The target is a DUF6966 domain-containing protein from Micromonospora.

Target sequence: MADAADPLFDHRLRELASALEELAHLLLNNGAQDWSTWVERILSDLKRYDAGTLDRLLGAYRGMGSFNDLVVGSWSPGPTPTGVREANDRLAALRERCYTLASYLRGELRRP

Starting nanobody, numbered sequentially along the chain: EVQLVESGGGLVQAGGSLRLSCVASGIDIDDDIVAWYRQPPGNERDWVATIVGRSTRYADSVKGRFTVSRDNAKNTLYLQMNSLEPEDTATYYCWDYDEEIWGQGTLVTVSS

Here is the predicted structure of the unmutated complex.
């Protein structure tokens, strides 16, 4: 993460961190602990302004079998089928939000 | 220098089995998103399987026949391939999403 004196950049960065935190909780609560742990590592690196973090996150959206097409609760001990549907709807929304924010932030860091 | 090296490919009859290995050096793949891809002759690379932690996902075409696993002590990713079919003929690659590196590949030929 480069110099970020722009208040909008800082706001979007905090929004991304918040979305990742919600995403990690959602994944953990729905039996995807290993994916949740991976998201927590991304969040930790983001908070430390690790320069490669946005690329690492966006790389996980590449193609089939990546983070981009992950679903939870094909089998889940707790929730009903409706609960699984709601969890996956929220997962899709959070994943899209993280992608949009990360793409914006990476674009800002790459401007000449 | 970061490297992924695949091995275990060869010629096998339809219905047979093979186990592929991908040894990582220069990095620790324990917590990374890692995957197997394959490139059939004259075709594009196709996703096969992904592992993060102990969570695994598979392409529909290989579900029930292939198993991905990891040995953290050996820093090695495995692909167990059973009930092989001629359409499984391809060069198989391992990929680390976090490091964005490919191995050099190992050829699997399935004869009818």

Every structure and binding outcome here comes from a computed prediction, not a measurement.

Trial 1: what does R54->P/S55->D do in the binder's CDR2 loop? The starting nanobody has no reliable placement on the target, so neither residue has known partners.

Prediction: The pair is expected to weaken binding, and the start remains the working design. Proline restricts the backbone and the loop becomes more negative, but the placement is still uncertain, so no contact explains the result.

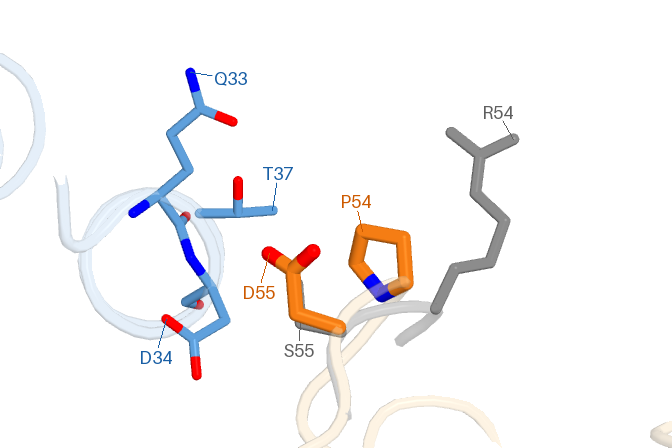
R54->P/S55->D near target Q33, D34 and T37, with the old binder overlaid on the new pose, old side chains gray, new ones orange and target residues blue. These views use one predicted model apiece and draw its polar contacts as dashes; the text goes by what most predictions agree on, which may be fewer bonds.

Trial 2: how does V52->Y fare, replacing a small CDR2 valine of unknown contacts with a broad aromatic ring?

Prediction: Predicted affinity is lower, and V52 stays. The tyrosine may be too bulky here, though there is no dependable pose to check that against.

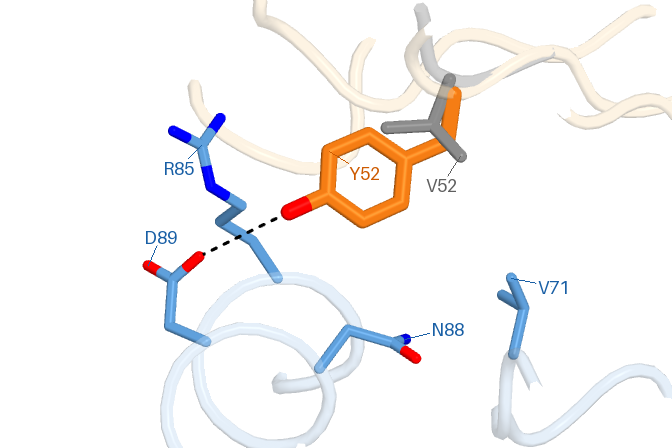
V52->Y with target V71, R85, N88 and D89, the old binder overlaid on the new pose.

Trial 3: what about D31->G/I33->P in CDR1, where the original residues also have no assignable partners?

Prediction: Predicted affinity is essentially unchanged, and neither edit is kept. Glycine loosens a backbone and proline stiffens it, but neither version of the loop yields a trustworthy complex, so the tie says little about these positions.

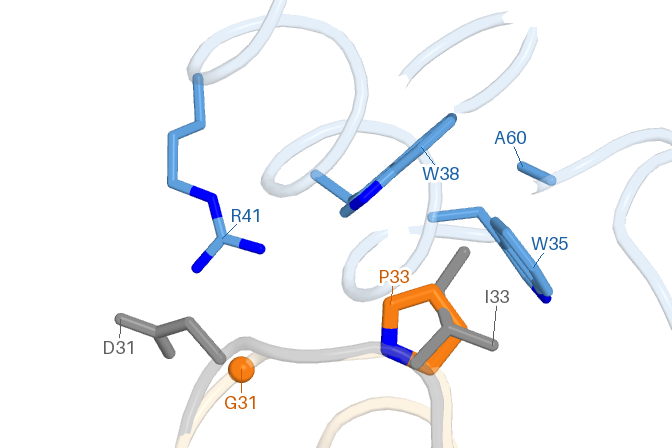
D31->G/I33->P with target W35, W38, R41 and A60.

Trial 4: what happens with D98->Y, which swaps a short CDR3 acid of undetermined contacts for an aromatic residue?

Prediction: This variant is expected to be a weaker binder and is set aside. The negative charge may be useful at this position, but the pose is too uncertain to identify a partner.

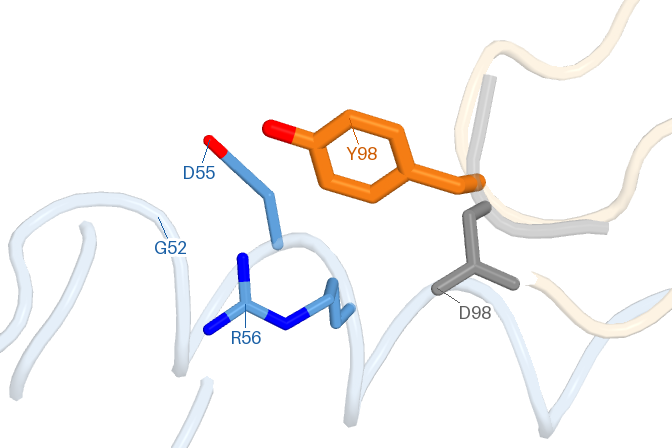
D98->Y with target G52, D55 and R56, the old binder overlaid on the new pose.

Trial 5: does length matter in D32->E? The edit keeps the charge of this CDR1 aspartate, whose partners are unknown, and adds a methylene group.

Prediction: Predicted affinity decreases, so D32 remains. The nanobody still has no settled position, and the structure offers no explanation.

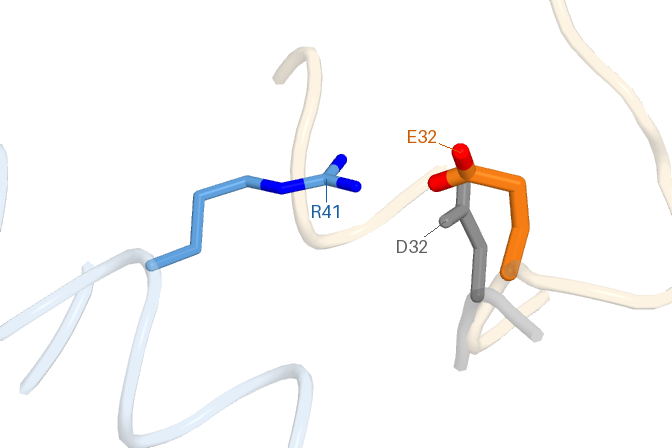
D32->E beside target R41, the old binder overlaid on the new pose.

Trial 6: how do V52->Y/S55->D behave together? Both edits are in CDR2, at residues with no established contacts.

Prediction: The combination is predicted to weaken binding and is dropped. No reliable pose emerges. The result agrees with that for tyrosine alone, leaving the aspartate's own effect unclear.

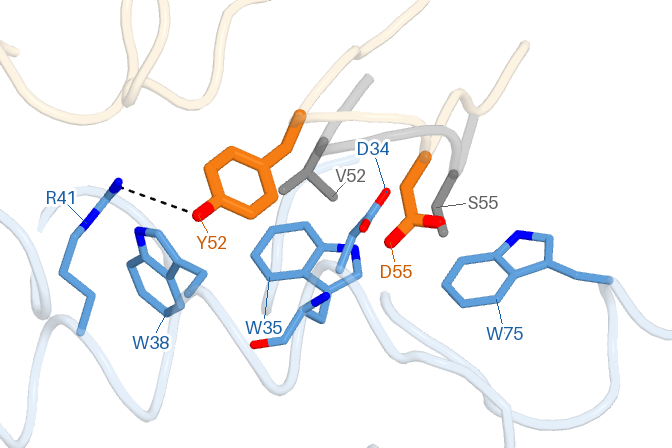
V52->Y/S55->D with target D34, W35, W38, R41 and W75.

Trial 7: what does D98->E do, lengthening the CDR3 acid whose contacts are so far undefined?

Prediction: Predicted affinity is far higher, and this becomes the working design. The nanobody now adopts a well-defined pose, in which E98 forms a salt bridge with target R41, hydrogen bonds to target W38 and rests against target R56.

A patch with arginines and a tryptophan suits a carboxylate, offering both positive charge and hydrogen bond donors. Since aspartate has the same charge as glutamate, the likely difference is reach.

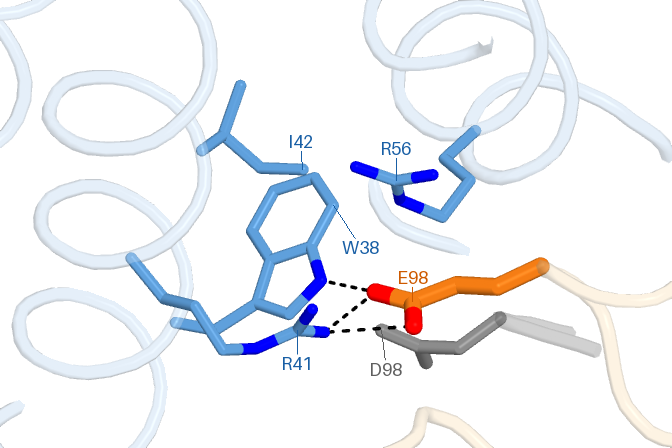
D98->E with target W38, R41, I42 and R56.

Trial 8: how does that patch respond to E98->F, which puts a nonpolar ring where glutamate meets target W38, R41 and R56?

Prediction: The edit is predicted to weaken binding greatly, so E98 stays. The pose becomes uncertain. Phenylalanine can in principle stack against tryptophan or arginine, but it cannot form a salt bridge. Taken with the tyrosine and aspartate results, this suggests the position needs both negative charge and length.

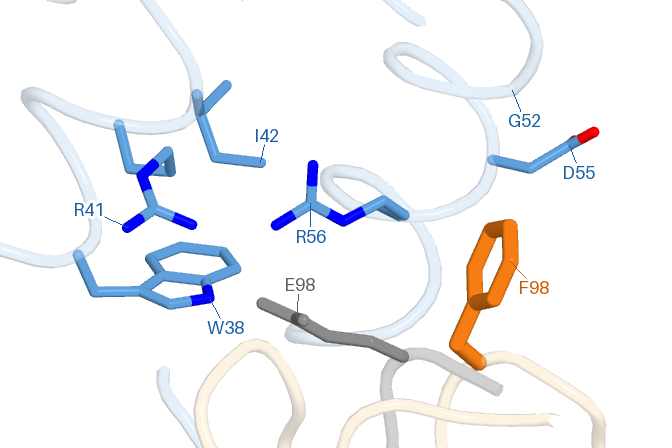
E98->F with target W38, R41, I42 and R56.

Trial 9: what follows from I33->L/Y97->F? In CDR1, I33 lies against target W35 and W38. In CDR3, Y97 touches target R62 and S66 and hydrogen bonds to the backbone of target M64.

Prediction: Predicted affinity falls sharply, and both edits are discarded. The binder can no longer be placed reliably. Phenylalanine lacks tyrosine's hydrogen-bonding hydroxyl, while leucine branches differently from isoleucine and may fit the tryptophans less well. Either change, or both, could be responsible.

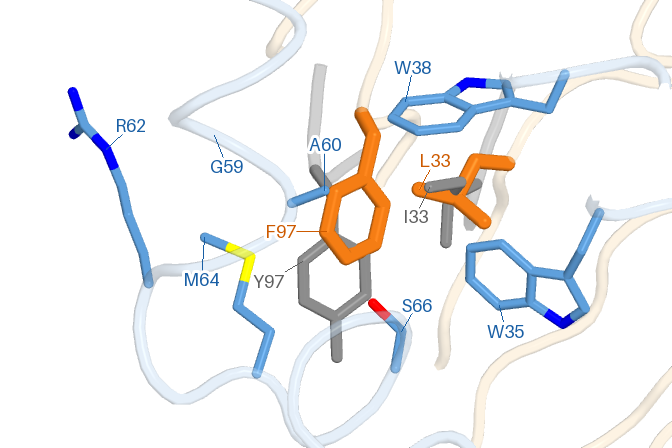
I33->L/Y97->F with target W35, W38, R62, M64 and S66.

Trial 10: what is the effect of R57->T in CDR2? The arginine hydrogen bonds to the target backbone at G65, S66 and D69, lies against target G65, D69 and L70, and forms a salt bridge with that same D69.

Prediction: The variant is expected to be a much weaker binder, and R57 is retained. No dependable contacts remain to inspect. Short, branched threonine probably cannot span the distance to this target loop.

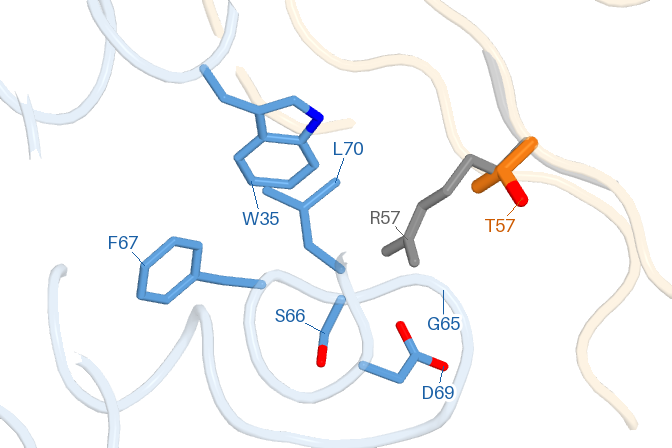
R57->T overlaid on the earlier design's pose, with target W35, G65, S66, D69 and L70.

Trial 11: what about Y97->E, placing an acid where tyrosine meets target R62, S66 and the M64 backbone?

Prediction: Predicted affinity is far lower, so Y97 stays. Although target R62 looks like a natural partner for glutamate, the complex loses its defined pose. A possible charge pair seems a poor substitute for the ring's packing and the hydrogen bond to the backbone.

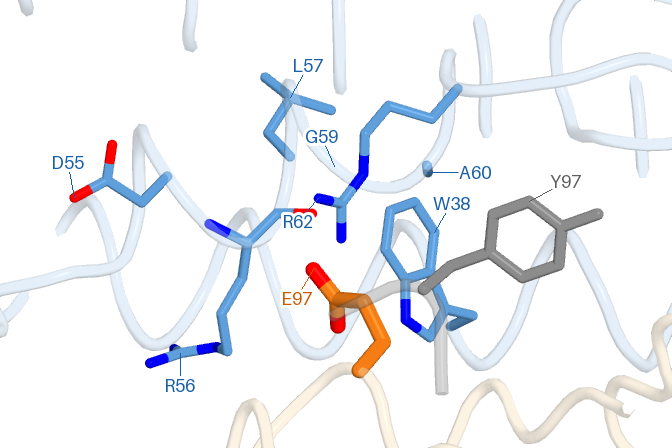
Y97->E with target W38, R56, G59, A60 and R62.

Trial 12: how does R57->H fare, with a compact ring replacing the arginine that reaches target G65, S66, D69 and L70?

Prediction: Predicted affinity decreases steeply, and the working design is unchanged. The placement is again unreliable. Histidine can form hydrogen bonds, but like threonine it is shorter and less flexible than arginine, which may keep it from lying along the target loop.

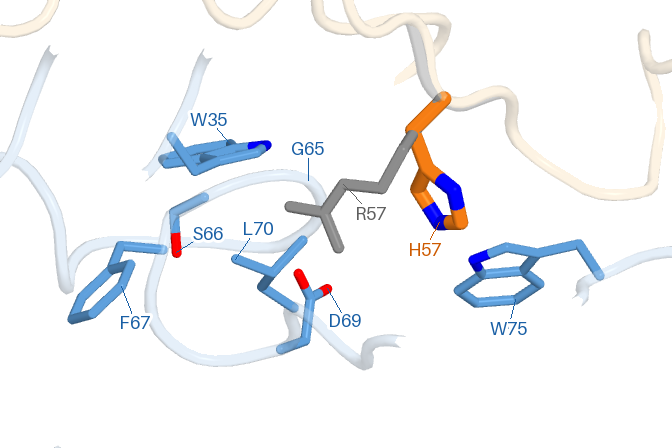
R57->H overlaid on the earlier design's pose, with target W35, G65, S66, D69 and L70.

Trial 13: what does V52->L do to the CDR2 position where valine touches target W35?

Prediction: The edit is predicted to strengthen binding, and L52 joins E98 in the working design. Leucine keeps the contact with target W35 and extends to D34 and W38 on the same helix. Elsewhere, binder R57 stops packing against target D69 but keeps the salt bridge.

A somewhat longer aliphatic side chain probably covers the tryptophans more fully. Size alone seems insufficient, given the tyrosine result, although that edit was made before E98 was present.

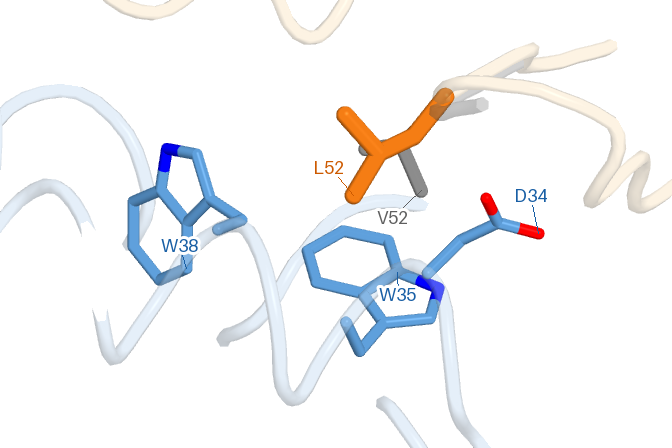
V52->L with target D34, W35 and W38.

Trial 14: what happens with R57->M? Arginine currently pairs with the charge of target D69, touches target G65 and L70, and hydrogen bonds to that loop's backbone.

Prediction: Predicted affinity is about the same, and the edit is not carried forward. Methionine nestles against target W35, G65 and D69 without arginine's polar bonds. Nearby, binder S55 gives up its packing and backbone hydrogen bond with target D34 and gains a hydrogen bond to target W35.

The salt bridge thus appears dispensable, at least with L52 present. Methionine shares with arginine a long, flexible chain, which threonine and histidine lack.

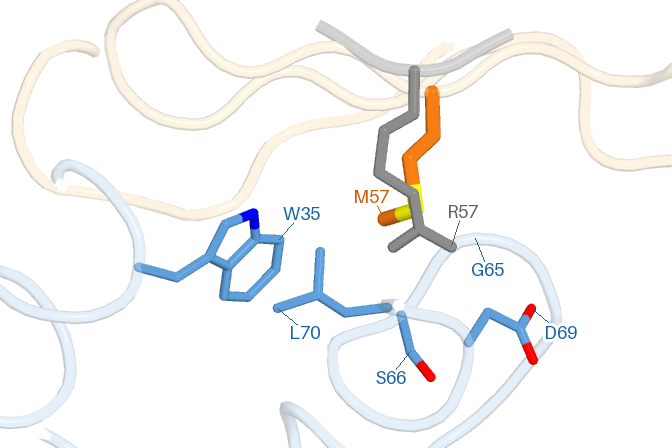
R57->M with target W35, G65, S66, D69 and L70.

Trial 15: how does CDR3 respond to Y97->H/E98->D? Y97 contacts target R62, M64 and S66, while E98 engages target W38, R41 and R56.

Prediction: This is expected to be a weaker binder, and neither edit is adopted. H97 shifts to target G59 and A60, touching both and hydrogen bonding to their backbone. D98 keeps the hydrogen bond to target W38 and the contact with R56, but loses the R41 salt bridge and the packing against W38.

Binder R57 regains its packing with target D69, while binder S55 and E100 lose theirs with target D34 and G59, respectively. Shorter reach is a plausible cause, but the edits' effects cannot be separated.

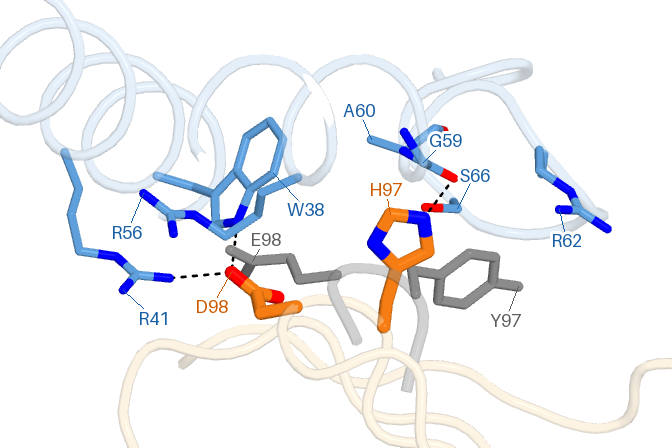
Y97->H/E98->D with target W38, R41, R56, G59, A60 and R62.

Trial 16: what comes of Y97->R, introducing a long, positive side chain where tyrosine meets target R62, M64 and S66?

Prediction: The edit is predicted to weaken binding severely, and tyrosine is kept. The pose is no longer trustworthy. Repulsion from target R62 might contribute, but since glutamate also fares badly, the simpler inference is that this loop favors tyrosine's shape and hydroxyl.

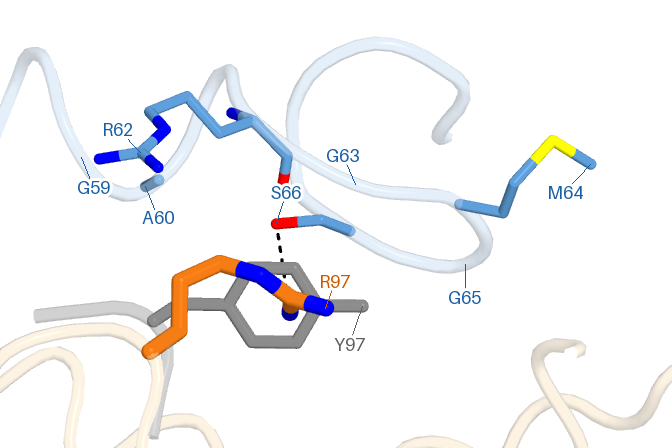
Y97->R with target G59, A60, R62, M64 and S66.

Trial 17: what does R57->M/E100->A do? R57 runs along target G65, S66, D69 and L70. In CDR3, E100 touches target G59 and R62 and forms a salt bridge with the latter.

Prediction: Predicted affinity increases, and both edits enter the working design. M57 rests against target G65, while A100 only grazes target R62. Binder I33 gains a contact with target A60, and binder S55 again trades its interactions with target D34 for a hydrogen bond to W35.

Methionine alone made little difference, which points to E100->A, by itself or in concert with M57. A smaller residue may let the surfaces settle together, and exposed salt bridges often contribute little because water competes for the charges. The contacts do not fully explain the gain.

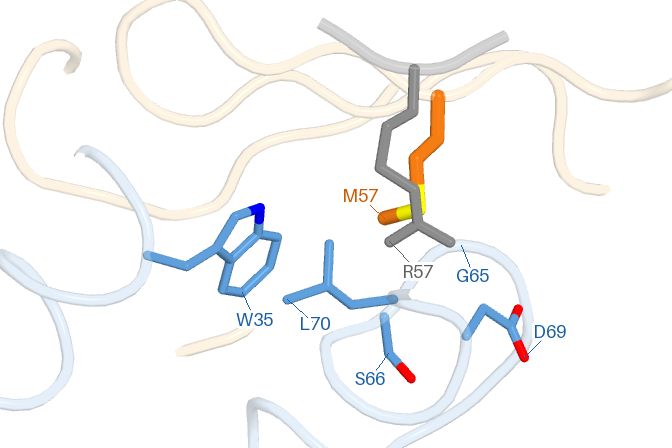
R57->M with target W35, G65, S66, D69 and L70.

The best design overall carries V52->L/R57->M/D98->E/E100->A. It has a confidently modelled interface and is expected to be a far stronger binder than the start.

Final sequence: EVQLVESGGGLVQAGGSLRLSCVASGIDIDDDIVAWYRQPPGNERDWVATILGRSTMYADSVKGRFTVSRDNAKNTLYLQMNSLEPEDTATYYCWDYEEAIWGQGTLVTVSS

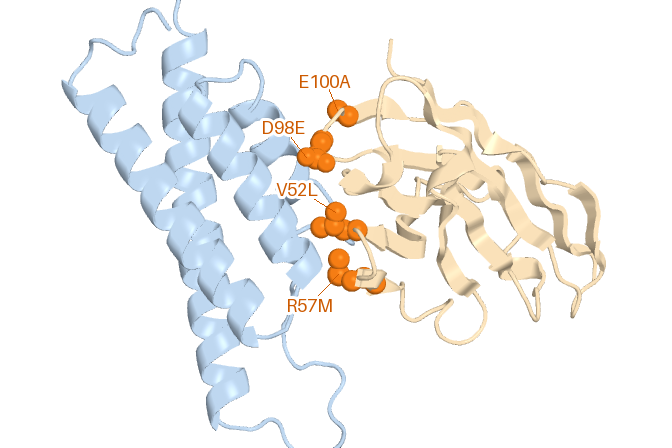
The whole final complex, with the target pale blue, the binder pale orange and side chains that differ from the start as orange spheres.

The predictions favor a binder that engages both the target's helical face around W35, W38 and R41 and its loop from R62 to S66. Against the helix, they favor glutamate at binder position 98, the source of the largest predicted gain, and medium-sized hydrophobic residues, L52 and I33, over the tryptophans. In the final model, E98 contacts target W38 and R56, while binder D31 supplies the salt bridge to target R41. Binder R54 and S55 add hydrogen bonds to target D34 and W35, respectively.

The glycine-rich target loop offers accessible backbone, which suits hydroxyl groups. Binder Y97 and framework Y37 hydrogen bond to it at target M64, and framework T50 at target G65, with binder W47 packed alongside, though these framework positions were never varied. Binder position 57 favors a long, flexible chain, charged or not, and with methionine there, alanine is preferred to glutamate at 100.

On the binder, the predictions argue against aromatics or a shorter acid at 98, either charge at 97, threonine or histidine at 57 and, more tentatively, tyrosine at 52.